The target was a bacterial toxin, modelled with this sequence: MIEYEWDEAKRLSNLADHKLDFVDAWRVYEATDKVTHKSLYPHEERWVDLAEVEAVVLLLVYTMRGEAVRCISFRRAKRGRERNLYDGQDG

The starting binder was an antibody Fv with these variable domains: VH: QVQLVQSGAEVKKPGASVKVSCKASGYIFTDYYMHWVRQAPGQGLEWMGRIEPMSGEAKYAPRLQDRVTMTRDTSTSTVYMELSSLRSEDTAVYYCARADFVFPEPFEYWGQGTTVTVSS VL: DVVMTQSPLSLPVTLGQPASISCKSSQSLVFSNGYNLLNWFQQRPGQSPRRLIYEGSKRDSGVPDRFSGSGSGTDFTLKISRVEAEDVGVYYCMQYLDDPYTFGQGTRLEIK

This is the structural model for those sequences.
């Protein structure tokens, strides 16, 4: 059983801003066809998962806290560089 | 479209505190870090720190960490930088600047700057 | 702290001639996948800094193609192929691999 955690205020703001709830982050993190990249942000170890969910490419930013997935941002992948990460193009 | 609008100029005496605001618009505030950089008259640029608007967590330059506090108000998309125990060498223009979470593309957008003058 | 050293600090240039600014870091700025975490900024008199180059060599949108960044690891160069009057200002390199972020001292470009 994969454990998920988050800052509750961040969950609510992410839901308001992106219309996606961290409670559904498992749909990306546990997707068998996801693409995973180490975040290029150098100041902490963060991961970016991209997966197609109901015909939309979603992006989950997270860090690991022990074995738990700590959700940071959950949204639609932006056109351009982010979408290229999913499509196999860098940049 | 993306705009960072800072509060107005301040004149302070040594020992006082100053709190500068930076209001963001044109993007989702909680998707980006906000940094502060200052520039003394005729001098170079000095990084002061950053805040993560989602969590409110901040990291400060070691030289300033005892005197600087960064906070945010997500309901107004505003970041604040407070510098205490002001000295004459804190006279500078203070800038906010935005940085991305996913790709390290810091400082594409800067505020207009806030002049803080510390004099007796 | 990562020390960033620019040279020259003052750069008088004749209009239409090339200019080159060196930036050296006290440690490698290479991050994963070979990215160099080094930006170049231009600050025109009385203005906020403007990013010209990010990740060592990538030009920002709206920046003229006469500006180019090159280098890797510890040695970086900003080049202006043909200096124009509007290029007057101070140029800064900045590393963002390690906290605190640190800037070079600045290079003042002026028309002679």
């Amino acid at each position: 059983m994969i454990e998920y955690e988050w800052d509750e205020a961040k969950r609510l703001s992410n839901l308001a801003d992106h219309k996606l709830d961290f409670v559904d982050a498992w749909r990306v993190y546990e997707a068998t066809d996801k693409v995973t990249h180490k975040s290029l942000y150098p100041h902490e170890e963060r991961w970016v998962d991209l997966a197609e969910v109901e015909a939309v490419v979603l992006l989950l930013v997270y860090t690991m806290r022990g074995e738990a997935v700590r959700c940071i941002s959950f949204r639609r992948a932006k056109r351009g560089r982010e979408r290229n990460l999913y499509d196999g193009q860098d940049g | 479209q993306v705009q960072l609008v800072q509060s107005g100029a301040e004149v302070k005496k040594p020992g006082a505190s100053v709190k500068v605001s930076c209001k963001a618009s044109g993007y989702i505030f909680t998707d980006y870090y906000m940094h502060w950089v200052r520039q003394a008259p005729g001098q170079g640029l000095e990084w002061m720190g950053r805040i993560e608007p989602m969590s409110g967590e901040a990291k400060y330059a070691p030289r300033l960490q005892d005197r600087v506090t960064m906070t945010r108000d997500t309901s107004t998309s505003t970041v604040y930088m407070e510098l205490s125990s002001l000295r004459s060498e804190d006279t500078a223009v203070y800038y906010c600047a935005r940085a991305d979470f996913v790709f390290p593309e810091p400082f594409e957008y800067w505020g207009q700057g806030t002049t803080v003058t510390v004099s007796s | 702290d990562v020390v960033m050293t620019q040279s020259p600090l003052s750069l008088p240039v004749t209009l239409g001639q090339p200019a080159s600014i060196s930036c050296k870091s006290s440690q490698s700025l290479v991050f994963s996948n070979g990215y160099n975490l080094l930006n170049w900024f231009q600050q025109r008199p009385g203005q906020s800094p403007r990013r010209l180059i990010y990740e060592g060599s990538k030009r920002d949108s709206g920046v003229p193609d006469r500006f180019s960044g090159s280098g890797s690891g510890t040695d970086f160069t900003l080049k202006i192929s043909r200096v124009e009057a509007e290029d007057v200002g101070v140029y800064y390199c900045m590393q963002y691999l390690d906290d605190p972020y640190t800037f070079g001292q600045g290079t003042r470009l002026e028309i002679k």

Residues are numbered sequentially along each chain, not by an antibody convention. The structures and the effect of every mutation were inferred by computation, not measured.

The site included a target loop in which L40, Y41, P42 and H43 offered aliphatic and aromatic surface to both antibody chains. Elsewhere it was more polar, with target K10, D17 and H18 in a helical stretch, the basic R46 and K78 in loops, and R81 in another helix. Each step below was made on the template, meaning the best design up to that point, and was compared with it.

The first step was heavy-chain Y33F, in CDR-H1, where the tyrosine packed against target Y41 and hydrogen-bonded to target R46. Predicted binding was about the same, and the template was kept. Phenylalanine preserved the contact with Y41 but, lacking a hydroxyl, lost the bond to R46, while the backbone of heavy-chain F101 gained a hydrogen bond to target S39. The hydroxyl appeared dispensable.

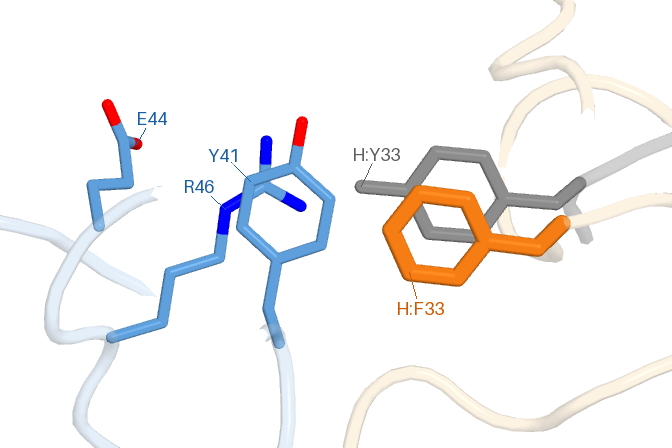
Heavy-chain Y33F is shown with the old side chain in gray, the new one in orange, and target Y41, E44 and R46 in blue. In every panel, a dashed line is a polar contact in that particular model; only those that persist from model to model count as bonds in the text.

The second step combined heavy-chain E52W with light-chain S32V. The glutamate, in CDR-H2, formed a salt bridge with target R46, whereas the serine, in CDR-L1, only grazed target L40. The variant was predicted to bind worse and was set aside. It could not be placed reliably on the target, so its contacts were unknown. Trading a charge pair for a bulky indole was a plausible cause, although the two mutations were not tested separately.

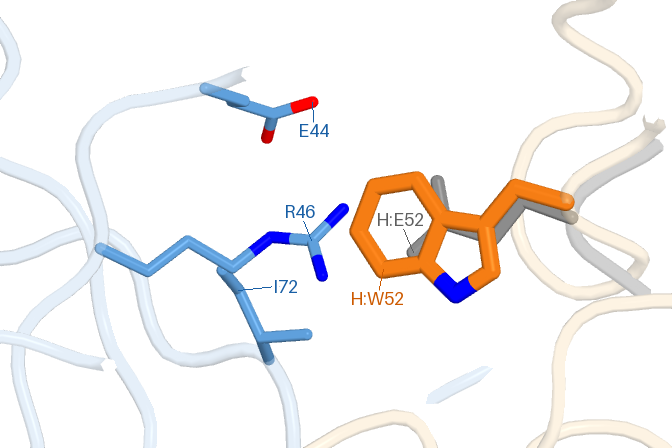
Heavy-chain E52W is shown with target E44, R46 and I72.

Heavy-chain I28T altered a CDR-H1 residue that lay against target D17 and H18. It was expected neither to help nor to hurt, so isoleucine stayed. The smaller threonine still reached H18 but no longer D17, suggesting that the extra nonpolar bulk contributed little on this polar patch.

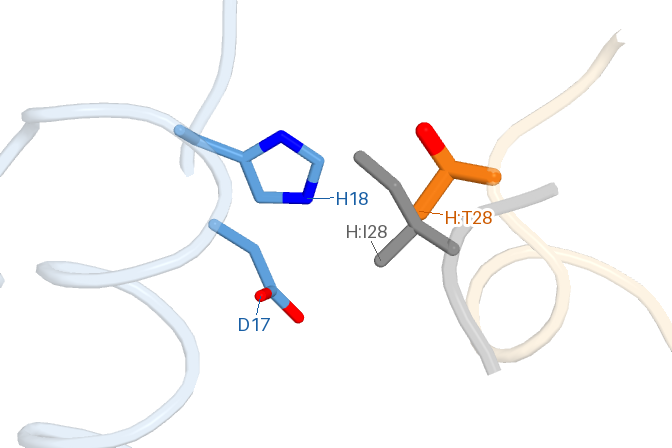
Heavy-chain I28T is shown beside target D17 and H18.

Heavy-chain Y33R returned to the tyrosine that contacted target Y41 and R46. This mutation was expected to hurt and was not kept. No dependable bound structure emerged. Arginine would have removed the ring and brought a positive charge close to R46, so repulsion and lost packing were both reasonable explanations.

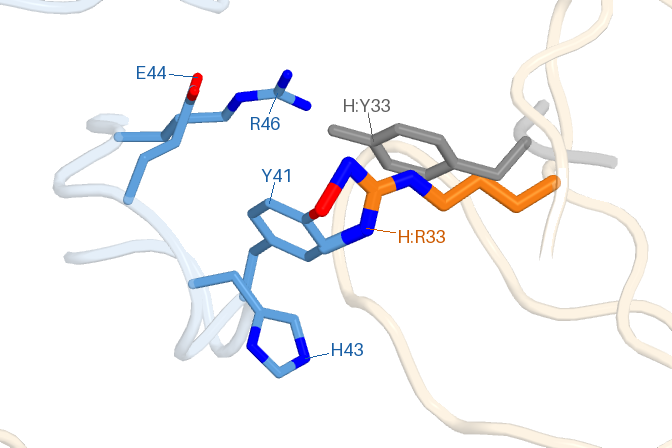
Heavy-chain Y33R is shown with target Y41, H43, E44 and R46.

The fifth step, heavy-chain P104Y, replaced a CDR-H3 proline that packed against target L40. The variant was predicted to bind better and became the template. Tyrosine extended across target L40, Y41 and P42. Nearby, heavy-chain F103 formed a backbone-to-backbone hydrogen bond with L40, and heavy-chain F101 met target S73. Light-chain E55 exchanged its salt bridge with target R81 for contact with L40, and light-chain K58 was no longer near the like charge of R81. The broad ring probably covered the target loop more fully than proline could, and releasing proline's backbone constraint may also have let CDR-H3 settle.

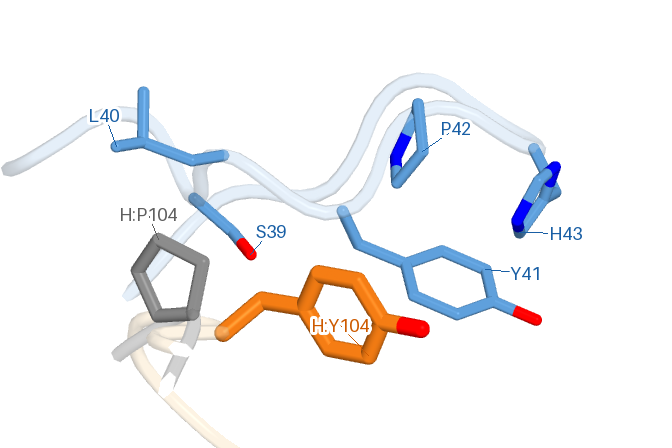
Heavy-chain P104Y is shown against target S39, L40, Y41, P42 and H43.

On this template, heavy-chain Y33D replaced the tyrosine that still touched target Y41 and bonded to target R46. Predicted binding hardly moved, and tyrosine was retained. Aspartate hydrogen-bonded to Y41. Light-chain E55 and K58 returned to target R81, and heavy-chain F101 left target S73. A polar bond may have compensated for the lost ring packing. Tolerance of an acid, where arginine had fared worse, was consistent with the positive charge of R46 nearby.

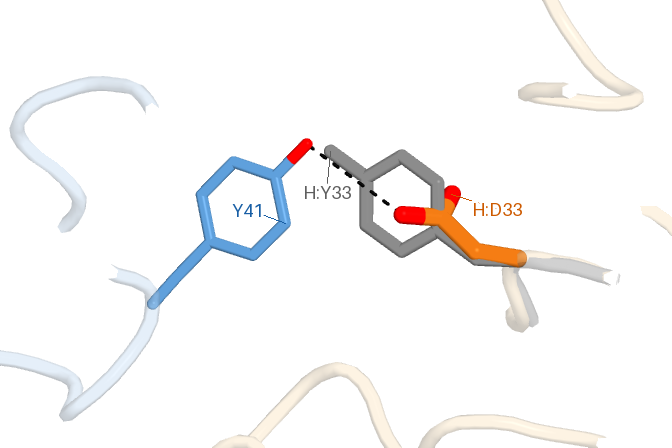
Heavy-chain Y33D is shown with target Y41, with the old binder laid onto the new pose.

The seventh step paired heavy-chain V102T and F103S in CDR-H3. The valine sat among target V48, L59 and V61, with its backbone bonded to target S39. The phenylalanine rested on target E82 and L85 and shared a backbone hydrogen bond with target L40. Together the mutations were predicted to make binding far worse, and both were dropped. The complex was too uncertain to assign new contacts. Both mutations put hydroxyl groups where nonpolar side chains had packed, which probably cost hydrophobic burial, but their separate shares could not be determined.

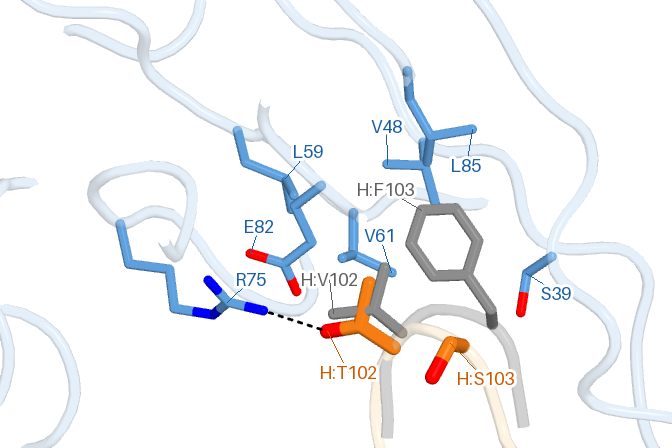
Heavy-chain V102T and F103S are shown with target S39, V48, L59, V61, R75, E82 and L85.

Heavy-chain Y104F removed the hydroxyl from the ring lying over target L40, Y41 and P42. The variant was predicted to bind about as well as the template, which remained in place. Phenylalanine touched the same residues, implying that the ring supplied most of what tyrosine offered here.

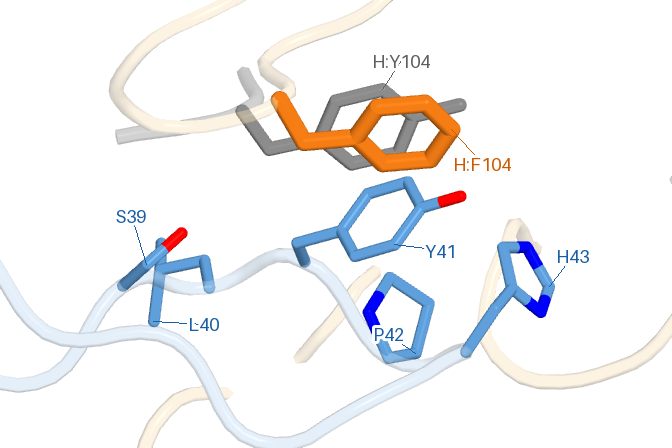
Heavy-chain Y104F is shown against target S39, L40, Y41, P42 and H43.

Light-chain E55F changed a CDR-L2 glutamate that, in this template, leaned on target L40. No appreciable effect on binding was predicted, and the mutation was not adopted. Phenylalanine also contacted L40 and found no new partner. With such different side chains performing alike, the position seemed permissive.

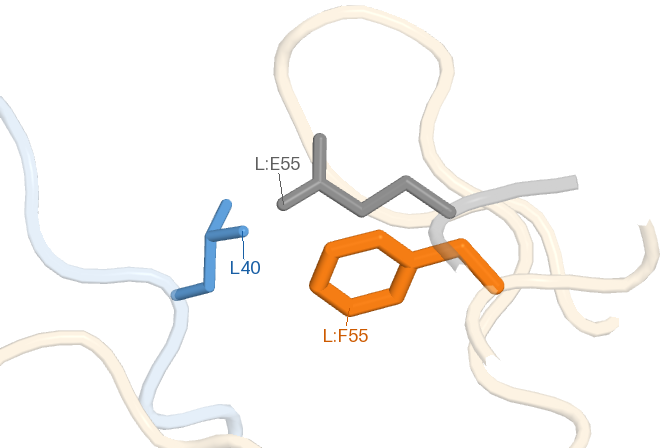
Light-chain E55F is shown beside target L40.

The tenth step was heavy-chain E105Y, at a CDR-H3 glutamate salt-bridged to target R81. Expected binding stayed level, so the template did not change. Tyrosine both hydrogen-bonded to R81 and packed against it, while heavy-chain F103 lost contact with target E82. Either the new interactions made up for the salt bridge, or the bridge had been worth little.

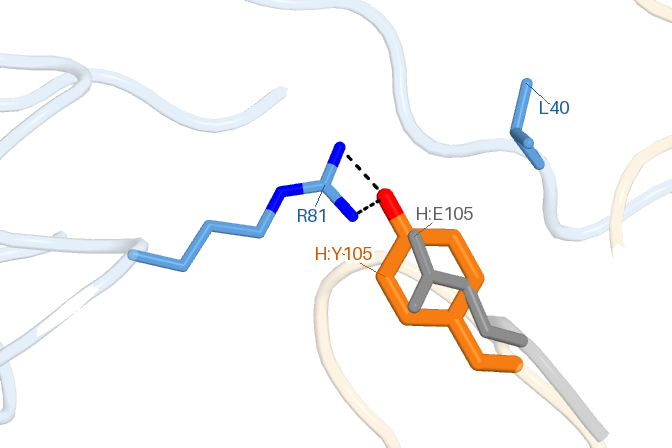
Heavy-chain E105Y is shown with target L40 and R81.

Next, heavy-chain Y33F was combined with light-chain L97R. The tyrosine contacted target Y41 and R46 as before, and the leucine, in CDR-L3, made only glancing contact with target P42 and H43. The pair was expected to help, and both mutations entered the template. Phenylalanine kept the packing on Y41 without the bond to R46, and the new arginine stayed as peripheral as the leucine had been. Heavy-chain E52 regained its salt bridge with R46, although light-chain K58 again approached target R81 and heavy-chain F103 lost its backbone bond to target L40. The restored bridge may have contributed, but neither mutation could be given the credit, and Y33F alone had been neutral in the starting design.

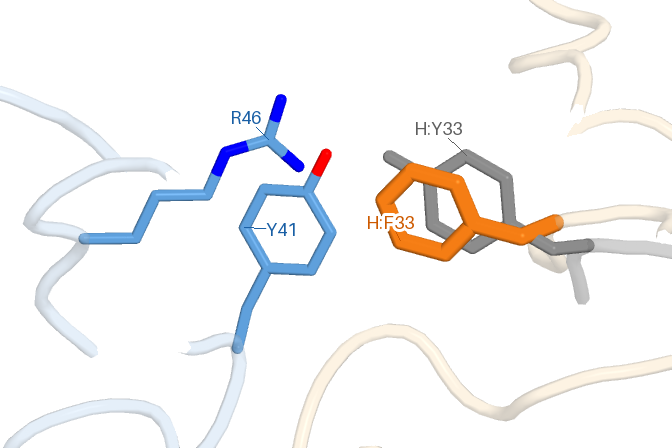
Heavy-chain Y33F is shown with target Y41 and R46.

The twelfth step joined heavy-chain F33R to light-chain Y101N. The phenylalanine lay against target Y41, and the CDR-L3 tyrosine both packed against and hydrogen-bonded to target H43. This variant was predicted to bind far worse and was discarded. Its position on the target could not be established. Arginine at heavy-chain position 33 had already been unfavorable alone, and shortening the partner of H43 may have added to the damage, though that mutation was not isolated.

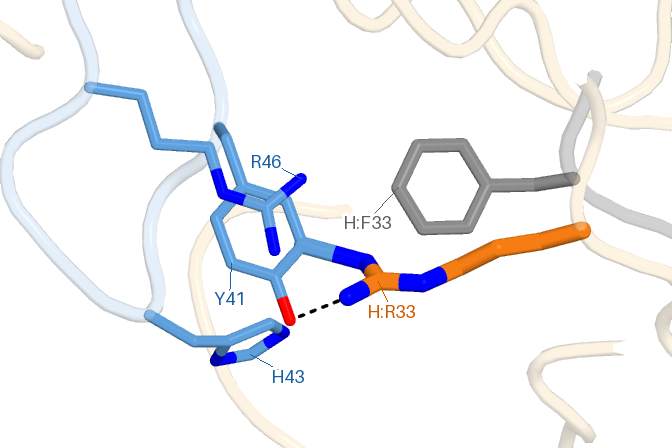
Heavy-chain F33R is shown with target Y41, H43 and R46.

Heavy-chain Y32D replaced a CDR-H1 tyrosine that hydrogen-bonded to target K78. The change was expected to hurt, and tyrosine stayed. Aspartate made no consistent contact with the target. Heavy-chain R98 now lay near the like charge of K78, while light-chain F31 and L37 picked up contacts with target K38 and L40, respectively. Although an acid can pair with lysine, aspartate was probably too short to span the distance that tyrosine had covered.

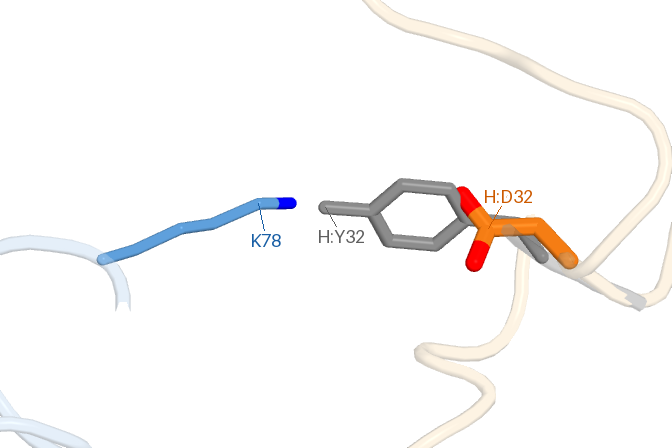
Heavy-chain Y32D is shown with target K78.

Light-chain L37F enlarged a CDR-L1 residue that rested on target P42. Worse binding was predicted, so leucine was retained. Phenylalanine still touched P42, but the neighboring light-chain F31 lost its packing on target L40 and P42. The larger side chain apparently displaced a useful neighbor without adding anything of its own.

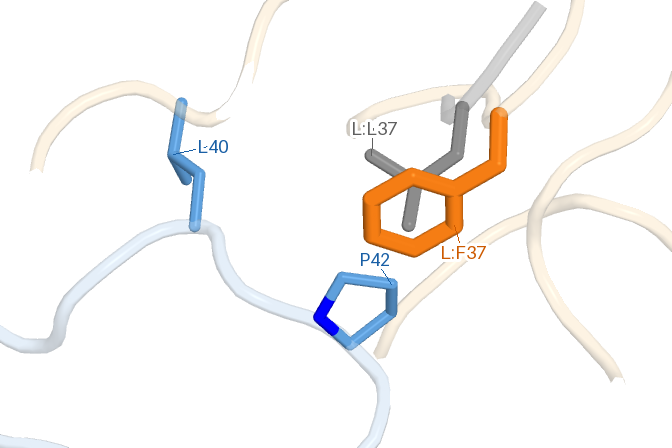
Light-chain L37F is shown beside target L40 and P42.

Heavy-chain E105N revisited the glutamate paired with target R81. The variant was predicted to bind better and was carried forward as the template. The shorter, neutral asparagine scarcely reached R81, while heavy-chain V102 gained a backbone-to-backbone hydrogen bond with target L40. Closer seating of the CDR-H3 backbone may have outweighed the salt bridge. Removal of the charge seemed insufficient as an explanation, because tyrosine at this position had brought no gain on an earlier template.

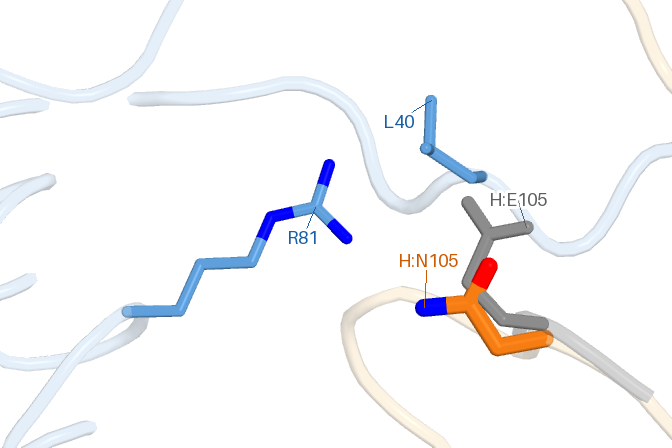
Heavy-chain E105N is shown with target L40 and R81.

Light-chain R97L restored the original leucine where arginine skirted target P42 and H43. Predicted binding was essentially unchanged, and the template kept arginine. Leucine was just as marginal a contact, while light-chain S32 gained a hydrogen bond to target K38 and light-chain E55 touched target L40. Arginine thus appeared unnecessary in this background, leaving the earlier gain from the paired mutations without a clear single cause.

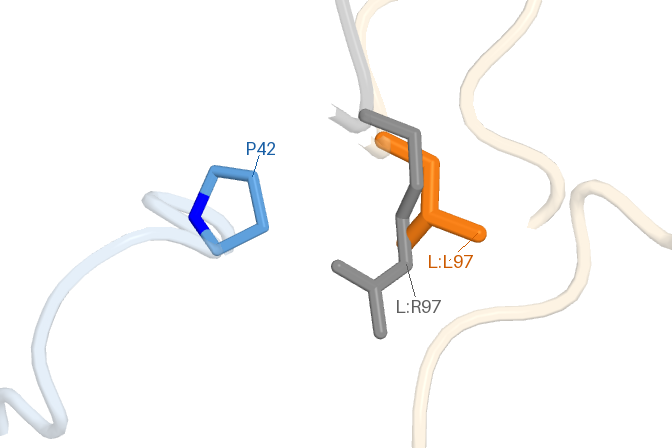
Light-chain R97L is shown near target P42.

Heavy-chain Y104M put a flexible side chain in place of the ring that now packed against target Y41 and P42. The mutation was expected to hurt greatly and was rejected. Methionine touched target L40 and Y41 but missed P42, and heavy-chain D31 lost a hydrogen bond to target S73. Aromatic rings often stack favorably on proline, and at this position tyrosine and phenylalanine had reached P42 whereas proline and methionine had not. A flat ring therefore seemed to matter more than hydrophobicity alone.

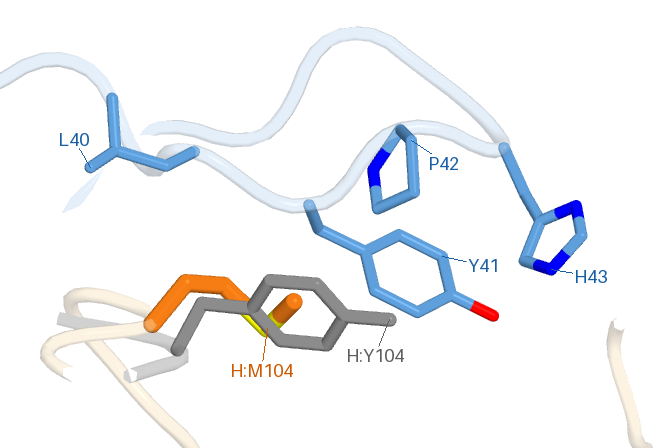
Heavy-chain Y104M is shown against target L40, Y41, P42 and H43.

The best design of the series carried heavy-chain Y33F, P104Y and E105N together with light-chain L97R. It was predicted to bind far better than the starting antibody, although confidence in its modelled interface was only moderate. Its sequence was: VH: QVQLVQSGAEVKKPGASVKVSCKASGYIFTDYFMHWVRQAPGQGLEWMGRIEPMSGEAKYAPRLQDRVTMTRDTSTSTVYMELSSLRSEDTAVYYCARADFVFYNPFEYWGQGTTVTVSS VL: DVVMTQSPLSLPVTLGQPASISCKSSQSLVFSNGYNLLNWFQQRPGQSPRRLIYEGSKRDSGVPDRFSGSGSGTDFTLKISRVEAEDVGVYYCMQYRDDPYTFGQGTRLEIK

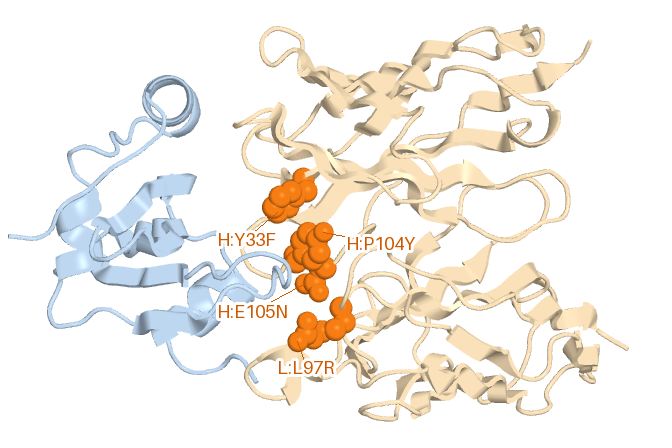
The whole final complex is shown with the target in pale blue, the binder in pale orange, and the side chains that differ from the start as orange spheres.

Overall, the predictions favored a binder that laid CDR-H3 closely along the target loop from S39 to P42. The clearest preference was for an aromatic ring, tyrosine or phenylalanine, at heavy-chain position 104. Nonpolar side chains were favored at heavy-chain 102 and 103, judged as a pair, with valine on target V48 and L59 and phenylalanine reaching the helix around target L85. At heavy-chain 105, asparagine was preferred to a glutamate bridging to target R81.

Around this core, the predictions favored tyrosine at heavy-chain 32 to reach target K78, and leucine at light-chain 37 to leave room for light-chain F31. Heavy-chain E52 opposite target R46 and light-chain Y101 against target H43 also seemed worth preserving, though each was changed only alongside another mutation. Heavy-chain 33 accepted tyrosine, phenylalanine or aspartate, and heavy-chain 28 and light-chain 55 and 97 tolerated the alternatives tried. The changes to avoid, by these predictions, were arginine at heavy-chain 33 near target R46, a short acid at heavy-chain 32, extra bulk at light-chain 37, small polar residues at heavy-chain 102 and 103 together, and loss of the ring at heavy-chain 104.